# A nanobody against PhnH: side chains at the interface

The starting design is a nanobody (VHH) modelled across helices and loops of PhnH, a protein of the phosphonate C-P lyase system from Hyphomicrobiales.

Target sequence: MESAILEGAFAAPVFDSQAAFRAILAALAEPGTAHRLPASAPPAPLSPTAGSIALSLCDHETPVAIDPAFRAAAPWITFHTGAPVTDDRTAARFAFLSGLDTIPPGFGVGDDLYPDRSATLVAPIRLEGRRMTLSGPGIDGTRTIAASFTDAFLDGWAANRALFPRGLDLILVDEISGAVLALPRTTEVTCTSR

Starting nanobody: QVQLQESGGGLVQPGGSLRLSCAASGFTFSKYSLNWVRQAPGEGREWVSSITGGEGITYYADSVKGRFTIARDNVKNTLYLLMDSLKSDDTAVYYCARRDGSPRTGRGSSFSWGQGTQVTVSS

Predicted starting complex, target first:
Amino acid sequence: MESAILEGAFAAPVFDSQAAFRAILAALAEPGTAHRLPASAPPAPLSPTAGSIALSLCDHETPVAIDPAFRAAAPWITFHTGAPVTDDRTAARFAFLSGLDTIPPGFGVGDDLYPDRSATLVAPIRLEGRRMTLSGPGIDGTRTIAASFTDAFLDGWAANRALFPRGLDLILVDEISGAVLALPRTTEVTCTSR
Amino acid sequence: QVQLQESGGGLVQPGGSLRLSCAASGFTFSKYSLNWVRQAPGEGREWVSSITGGEGITYYADSVKGRFTIARDNVKNTLYLLMDSLKSDDTAVYYCARRDGSPRTGRGSSFSWGQGTQVTVSS
């Protein structure tokens, strides 16, 4: 276990971190498109893909919140990224969530002068289930995906979008396939079966 | 330039205590998470303990939990490891380490390491 904390980062740290960072930027630029990241091996149950997102985005200037299920990975994140792990959601720049049934309360959404002083939430989904229609910047017309979003999530996301230019951004991971997609705060998500 | 210098190691009997120090310079100490890692003779490195920047949240390896205490003094820019109830299995060179770099610079998993301080627990 202790040697596992020192291990599991990128095999080719410079190339892999750059590849992962570029993939995440591409996901944000074209919301709803699926991307793959170089693998990492964080302590379970943090997924390999969520670990790679942490390695790519987090550093000593970005406080990180984690859900209790991931407490075994907290020292791994701190060791490999230098990021302070915090219980204060208002301070977190990134959060690693174990589920997304709703948008959790308490994360910073920014203010009118500094809307980018907000959290990015990393959360699991399944790219299956109901058909979702996405629109907004980075999407030509609309984009359709299958996703496991709940009605409560969709309500919370609509409320988040209404905060513009403030809000939260999401990076979503299908932990079965390893696919990553992003929902910037500007992306509208609707479900025709509601 | 980031500099880390460990001290406080030595020879101690089982059940004894030591305090290790790591003097740091060349960076804004209070903002960085800091780590203790040890290496026993002929073995790979083993993570021991970490303390975050900011709130100072601490983590410990199971093998040292309850016996070791990590602490930091942000005024003196010094990291500590207080070791109690030492066992022969704690014999190792102890290093302090800081993650270097930022994902934006592509510096990946680079670390700054100190030179290490020897702890020997002889039965």

Numbering runs sequentially along each chain and follows no antibody scheme. The binder's Asn35, Val37 and Phe111 gather around target Phe79, while its Trp47 covers target Ile5, Leu6 and Pro75. CDR1 meets target His60 and Gly82, CDR2 reaches from target Ala74 to Thr86, and Arg104 of CDR3 pairs with target Asp59.

Nothing here is measured in a laboratory: structures and effects alike are computed. Each mutant is built on and compared with the template, the best design so far, and its mutations are kept only if it ranks higher.

## CDR1 and the helix bearing target Phe79

If serine 33 to isoleucine and tyrosine 59 to histidine are tested together, the mutant should come out far behind the template. Binder Ser33 hydrogen-bonds to the backbone of target Gly82, and binder Tyr59 rests on target Ala74 and Pro75. The mutant cannot be placed reliably, so its contacts are unknown.

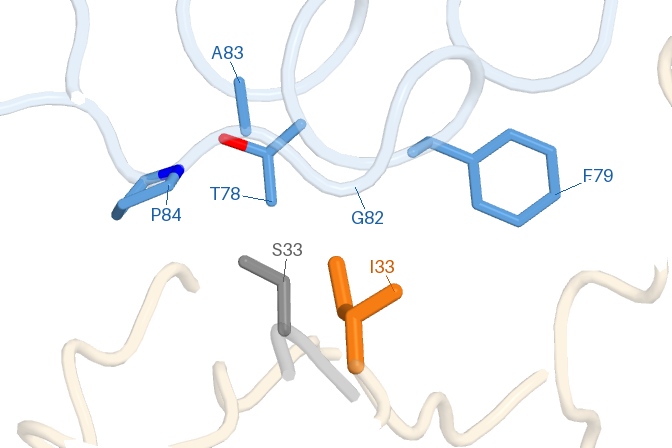
Serine 33 (gray) to isoleucine (orange), with target Phe79, Gly82 and Pro84 in blue. Throughout, dashed lines are the polar contacts of just the one model drawn; some don't hold up in repeat predictions, and the text doesn't count them.

The predicted consequence of serine 33 to isoleucine with glycine 101 to serine is greatly weakened binding. Binder Gly101 has no lasting contact to lose, and again no dependable pose emerges. The shared isoleucine, bulkier than serine and lacking its hydroxyl, is a plausible cause, though it is not tested alone.

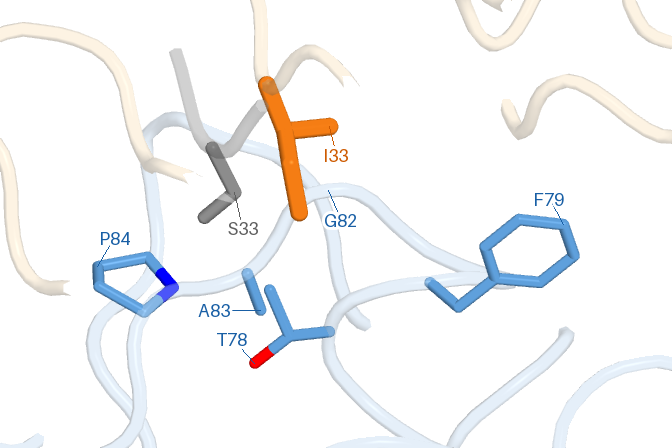
Serine 33 to isoleucine, beside target Thr78, Gly82 and Ala83.

Tyrosine 59 to arginine is likely a setback. Arginine still lies against target Ala74 and Pro75, but a flexible, charged chain probably suits this nonpolar patch less well than a ring. Elsewhere, binder Tyr32 loses its hydrogen bond to target His60.

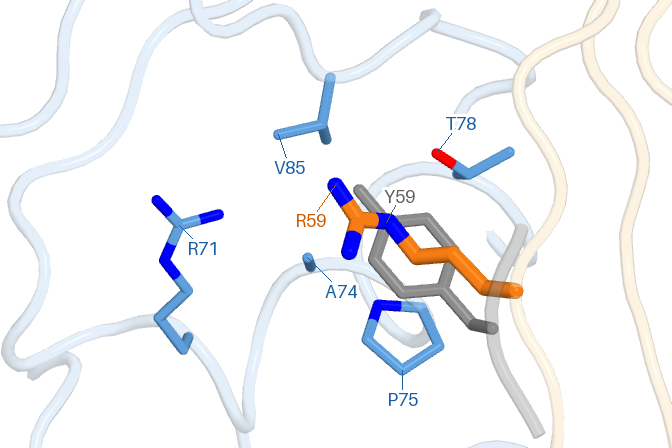
Tyrosine 59 to arginine, with target Arg71, Ala74 and Pro75.

For tyrosine 32 to glutamine, predicted affinity stays about level. Tyrosine leans on target His60 and hydrogen-bonds to it, whereas glutamine only grazes it. That contact seems dispensable, or is offset by a new hydrogen bond from binder Arg99 to the backbone of target Thr81. The template keeps tyrosine.

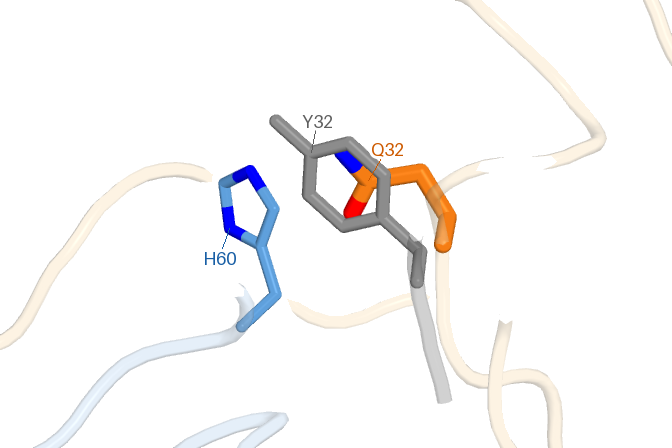
Tyrosine 32 to glutamine, next to target His60.

In the asparagine 35 to lysine mutant, the modelled interaction is much weakened. Both side chains touch target Phe79, and the binder even gains contacts elsewhere, so contacts alone do not explain the drop. One possibility is the cost of burying a charge beside a hydrophobic ring.

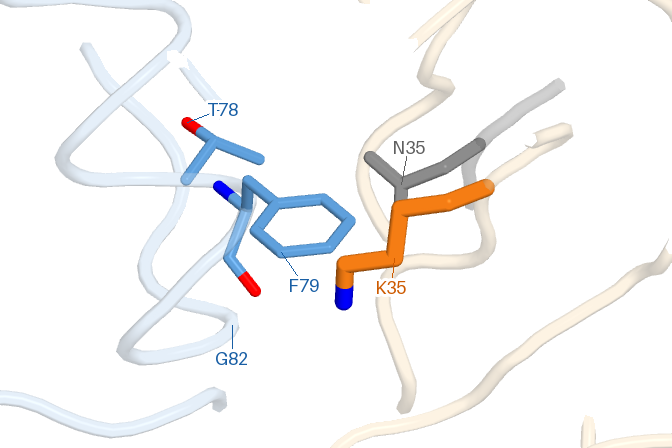
Asparagine 35 to lysine, with target Thr78, Phe79 and Gly82.

## CDR3, CDR2 and the target's loops

If proline 103 to isoleucine and phenylalanine 111 to leucine are tested together, the mutant should finish about level with the template. Binder Pro103 contacts target Ser56, Cys58 and Asp59, while isoleucine settles against Ser17 and Ser56. Leucine preserves the contact with target Phe79. Both sites appear to accept other nonpolar residues, but neither mutation is kept.

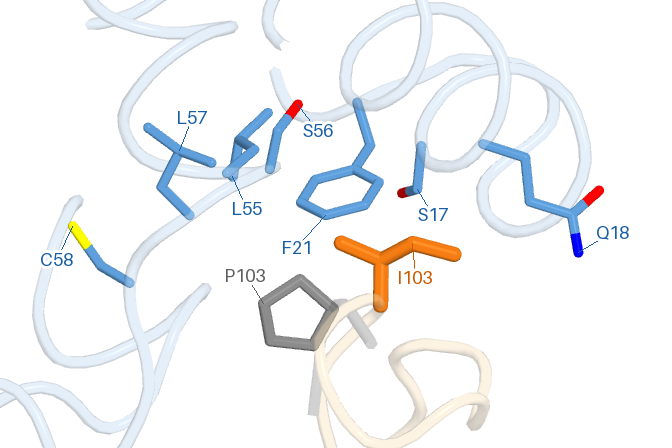
Proline 103 to isoleucine, among target Ser17, Phe21, Ser56 and Cys58.

The expected consequence of tyrosine 59 to methionine with arginine 104 to aspartate is weaker binding. Methionine leaves target Ala74 and Pro75 for Thr78, and the salt bridge to target Asp59 disappears. Aspartate is presumably unwelcome beside an acidic loop, although either mutation could account for the loss.

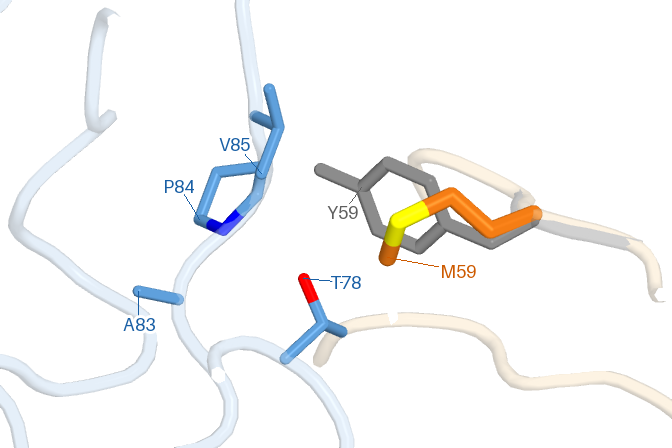
Tyrosine 59 to methionine, with the old binder laid onto the new pose near target Thr78 and Val85.

Combining serine 50 to lysine, threonine 52 to phenylalanine and isoleucine 57 to phenylalanine is likely a major setback. In the template, Ser50 has no persistent partner, Thr52 meets target Pro84, and Ile57 brushes target Val85. The mutant has no trustworthy pose, perhaps because CDR2 cannot fit so much bulk against this loop.

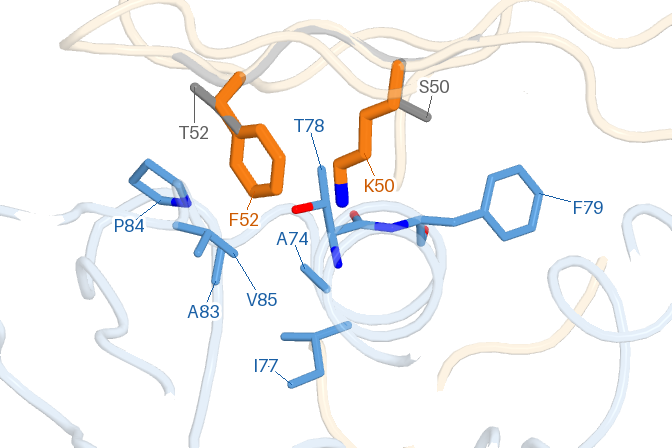
Threonine 52 to phenylalanine and serine 50 to lysine, laid onto the template's pose near target Thr78, Pro84 and Val85.

## The helix bearing target Val14, and the flanking loops

For glycine 106 to valine with glycine 108 to proline, predicted affinity rises. Both glycines only skim the target. Proline now sits against target Val14 and Ser17, while valine finds no stable partner. Across the interface, binder Ile57 gains target Val85 as binder Thr52 leaves Pro84. Proline may both supply nonpolar surface and stiffen CDR3. This mutant becomes the template.

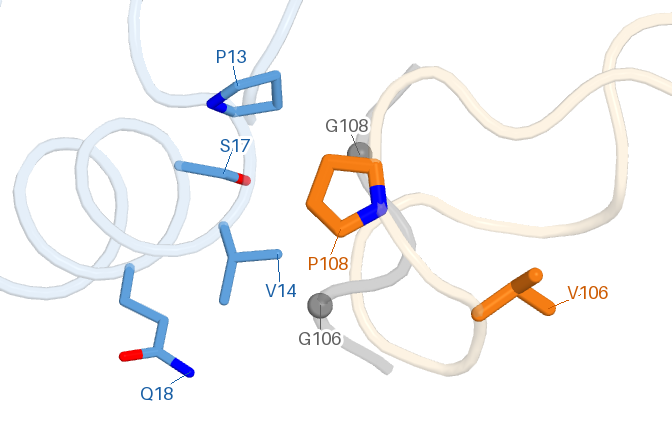
Glycine 108 to proline and glycine 106 to valine, with target Pro13, Val14, Ser17 and Gln18.

In the mutant with glutamate 55 to arginine and proline 108 to glycine, the computed interaction is greatly weakened. Arginine keeps a hydrogen bond to target Thr86 but loses glutamate's packing there. Glycine gives up target Val14 and Ser17, and binder Ser109 leaves target Pro13. This fits a useful role for the proline, though the charge reversal may also matter.

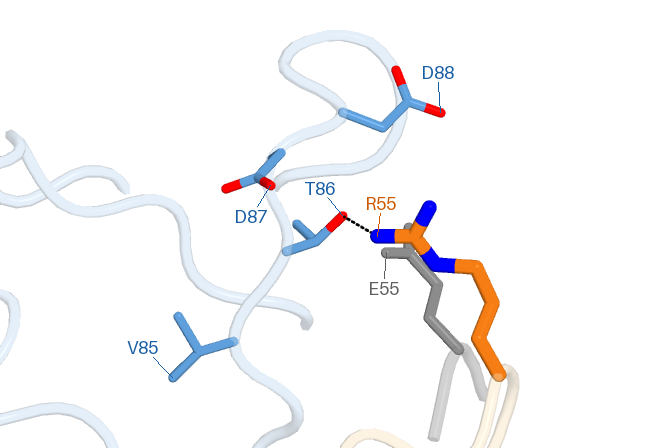
Glutamate 55 to arginine, beside target Thr86, Asp87 and Asp88.

If tyrosine 32 to serine, tyrosine 59 to histidine and serine 102 to valine are tested together, the mutant should fall far behind the template. Serine loses target His60, histidine trades target Ala74 and Pro75 for a hydrogen bond to Thr78, and valine cannot keep binder Ser102's hydrogen bond to target Asp59. Binder Glu55 also releases target Thr86, so the loss is widely spread.

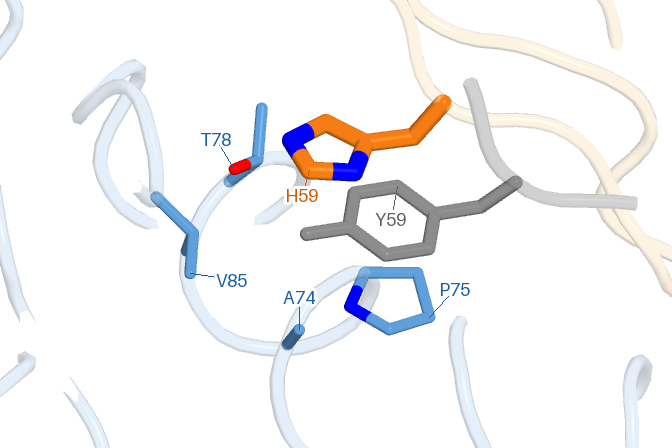
Tyrosine 59 to histidine, with target Ala74, Pro75 and Thr78.

The predicted consequence of serine 109 to proline is stronger binding. Contacts hardly explain it: serine touches target Pro13, whereas proline holds no steady contact in this model. Binder Pro108 also loses target Ser17, though binder Asp62 gains packing against target Glu2. Proline restricts the backbone and may hold CDR3 in a suitable shape. The mutation joins the template.

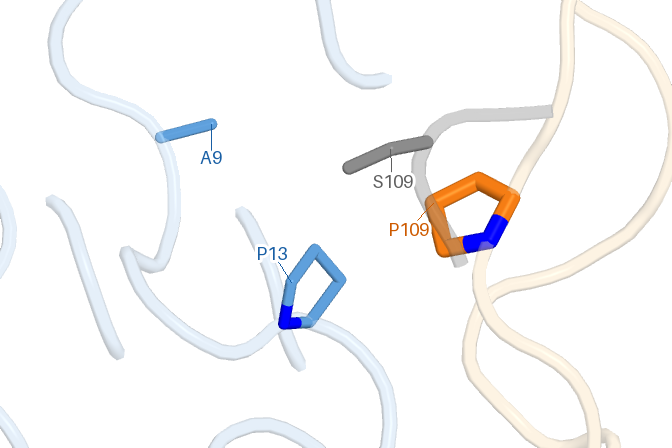
Serine 109 to proline, near target Ala9 and Pro13.

## Around target His60 and Val85

Together, tyrosine 32 to tryptophan, glycine 101 to alanine and valine 106 to threonine are likely a step back. Tryptophan stays against target His60 without tyrosine's hydrogen bond, and alanine and threonine make only glancing contacts. Since glutamine forgoes that bond harmlessly, the cause may lie in added bulk or in CDR2's lost packing against target Val85 and Thr86.

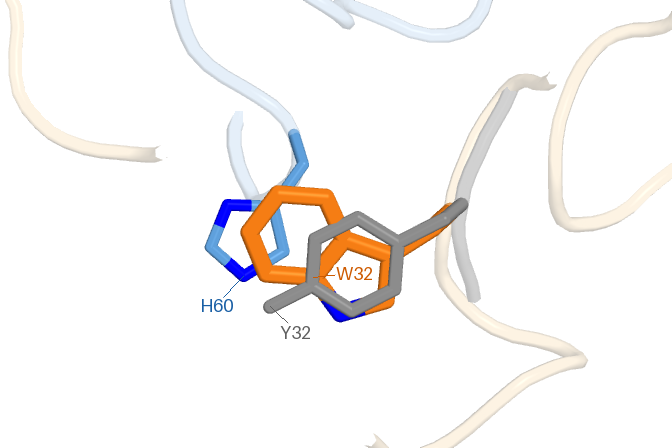
Tyrosine 32 to tryptophan, beside target His60.

For serine 33 to leucine, threonine 52 to valine and proline 103 to valine, predicted affinity drops steeply. The original residues engage target Gly82, Val85 and the stretch from Ser56 to Asp59, respectively, and the mutant finds no convincing placement. As with isoleucine, a larger nonpolar residue at binder position 33 is suspect, but its effect is not isolated.

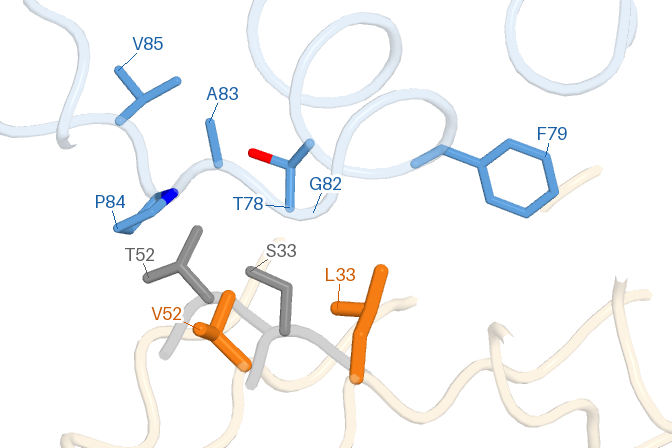
Serine 33 to leucine and threonine 52 to valine, with target Gly82, Pro84 and Val85.

In the mutant with glutamate 55 to serine, serine 102 to histidine and valine 106 to asparagine, the modelled interaction is weakened. The new serine bonds to the backbone of target Val85 in place of Thr86. Histidine exchanges the hydrogen bond to target Asp59 for bonds to the backbone of Ser56 and Cys58, and asparagine, like valine, stays unengaged. New hydrogen bonds, it seems, need not repay those they replace.

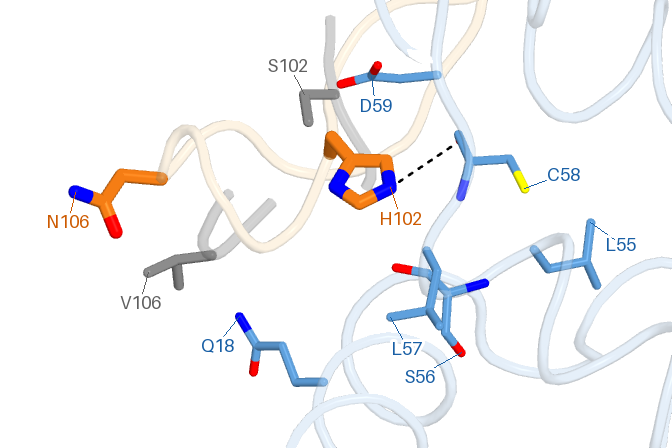
Serine 102 to histidine and valine 106 to asparagine, with target Gln18, Ser56, Cys58 and Asp59.

## The ends of CDR3 and the tip of CDR2

If serine 110 to glycine is tested, it should trail the template. Neither residue holds a target contact, and binder Val37 and Trp47 actually gain packing against target Phe79. The cause is probably indirect, such as a more flexible CDR3.

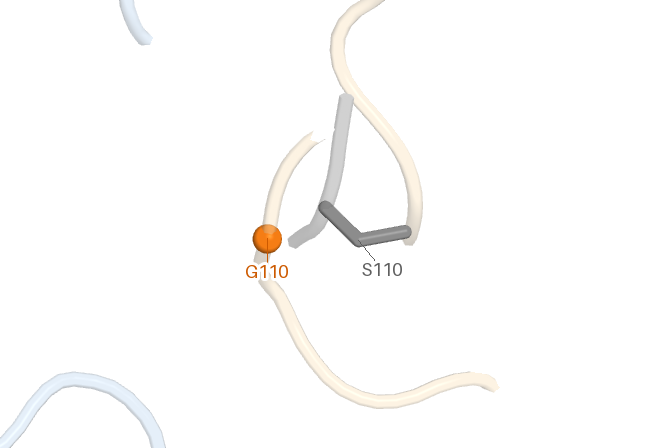
Serine 110 to glycine, with no target residue close enough to draw.

The computed consequence of glycine 101 to threonine is much weaker binding. Glycine lightly touches target Asp59 and His60, threonine keeps neither contact, and binder Thr52 loses target Val85. So large an effect suggests that the loop needs glycine's small size or its unusual backbone angles here.

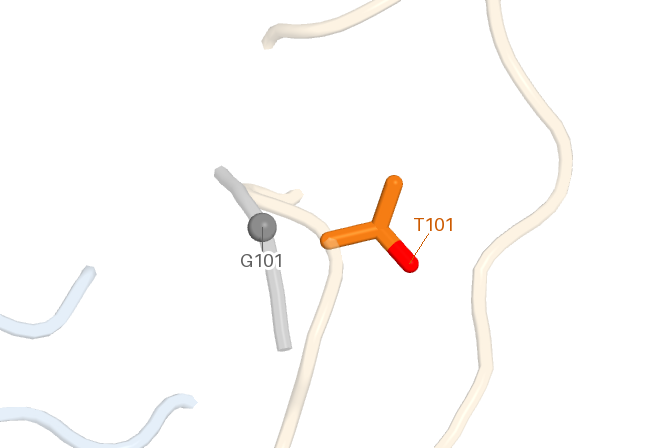
Glycine 101 to threonine, with no target residue near enough to appear.

The combination of glycine 53 to alanine, arginine 99 to lysine and valine 106 to glycine is likely an improvement. Alanine's methyl group rests on target Pro84, which glycine scarcely reaches. Lysine keeps the hydrogen bond to the backbone of target His80 and the packing against His80 and Thr81, but leaves Gly82. Binder position 106 remains unengaged, while binder Pro103 shifts from target Cys58 and Asp59 toward Ser17 and Gln18. The credit cannot be divided, and all three mutations are kept.

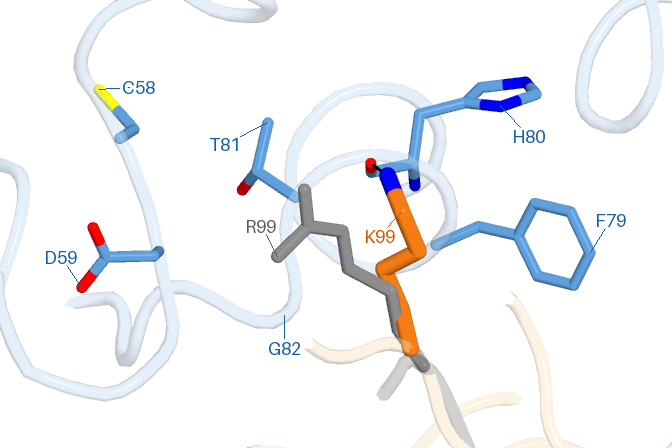
Arginine 99 to lysine, with target His80, Thr81 and Gly82.

## The whole interface

This last mutant is the best of the series, ranking far above the start with a confidently predicted interface. It differs from the start by Ala53, Lys99, Pro108 and Pro109.

Final nanobody: QVQLQESGGGLVQPGGSLRLSCAASGFTFSKYSLNWVRQAPGEGREWVSSITAGEGITYYADSVKGRFTIARDNVKNTLYLLMDSLKSDDTAVYYCARKDGSPRTGRPPSFSWGQGTQVTVSS

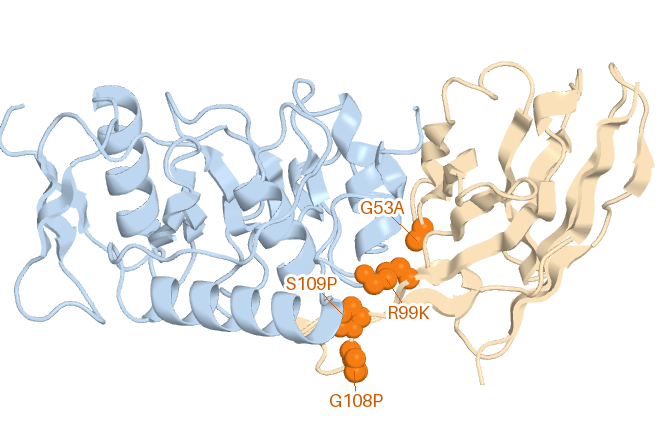
The final complex, with the target pale blue, the binder pale orange and side chains that differ from the start as orange spheres.

The predictions favor a binder that surrounds target Phe79 with uncharged residues: Asn35, Val37 and a hydrophobic side chain at 111. Binder Trp47 and Tyr59 supply aromatic cover for target Pro75. Along the target loop from Gly82 to Thr86, the preferred binder has a small, hydrogen-bonding Ser33, compact packing from Thr52, Ala53 and Ile57, and Glu55 reaching target Thr86.

In CDR3, they favor a long basic residue at 99 for the backbone of target His80, a nonpolar residue at 103, and Ser102 and Arg104 for the acidic patch at target Asp59 and Glu61. Loop shape appears to matter too, with glycine preferred at 101 and prolines at 108 and 109, both of which meet target Val14 in the final model.

Single mutations argue against lysine at 35, arginine at 59, threonine at 101 and glycine at 110. Combined mutations suggest, less firmly, that the binder should avoid bulk at 33, 50 and 52 and a negative charge at 104.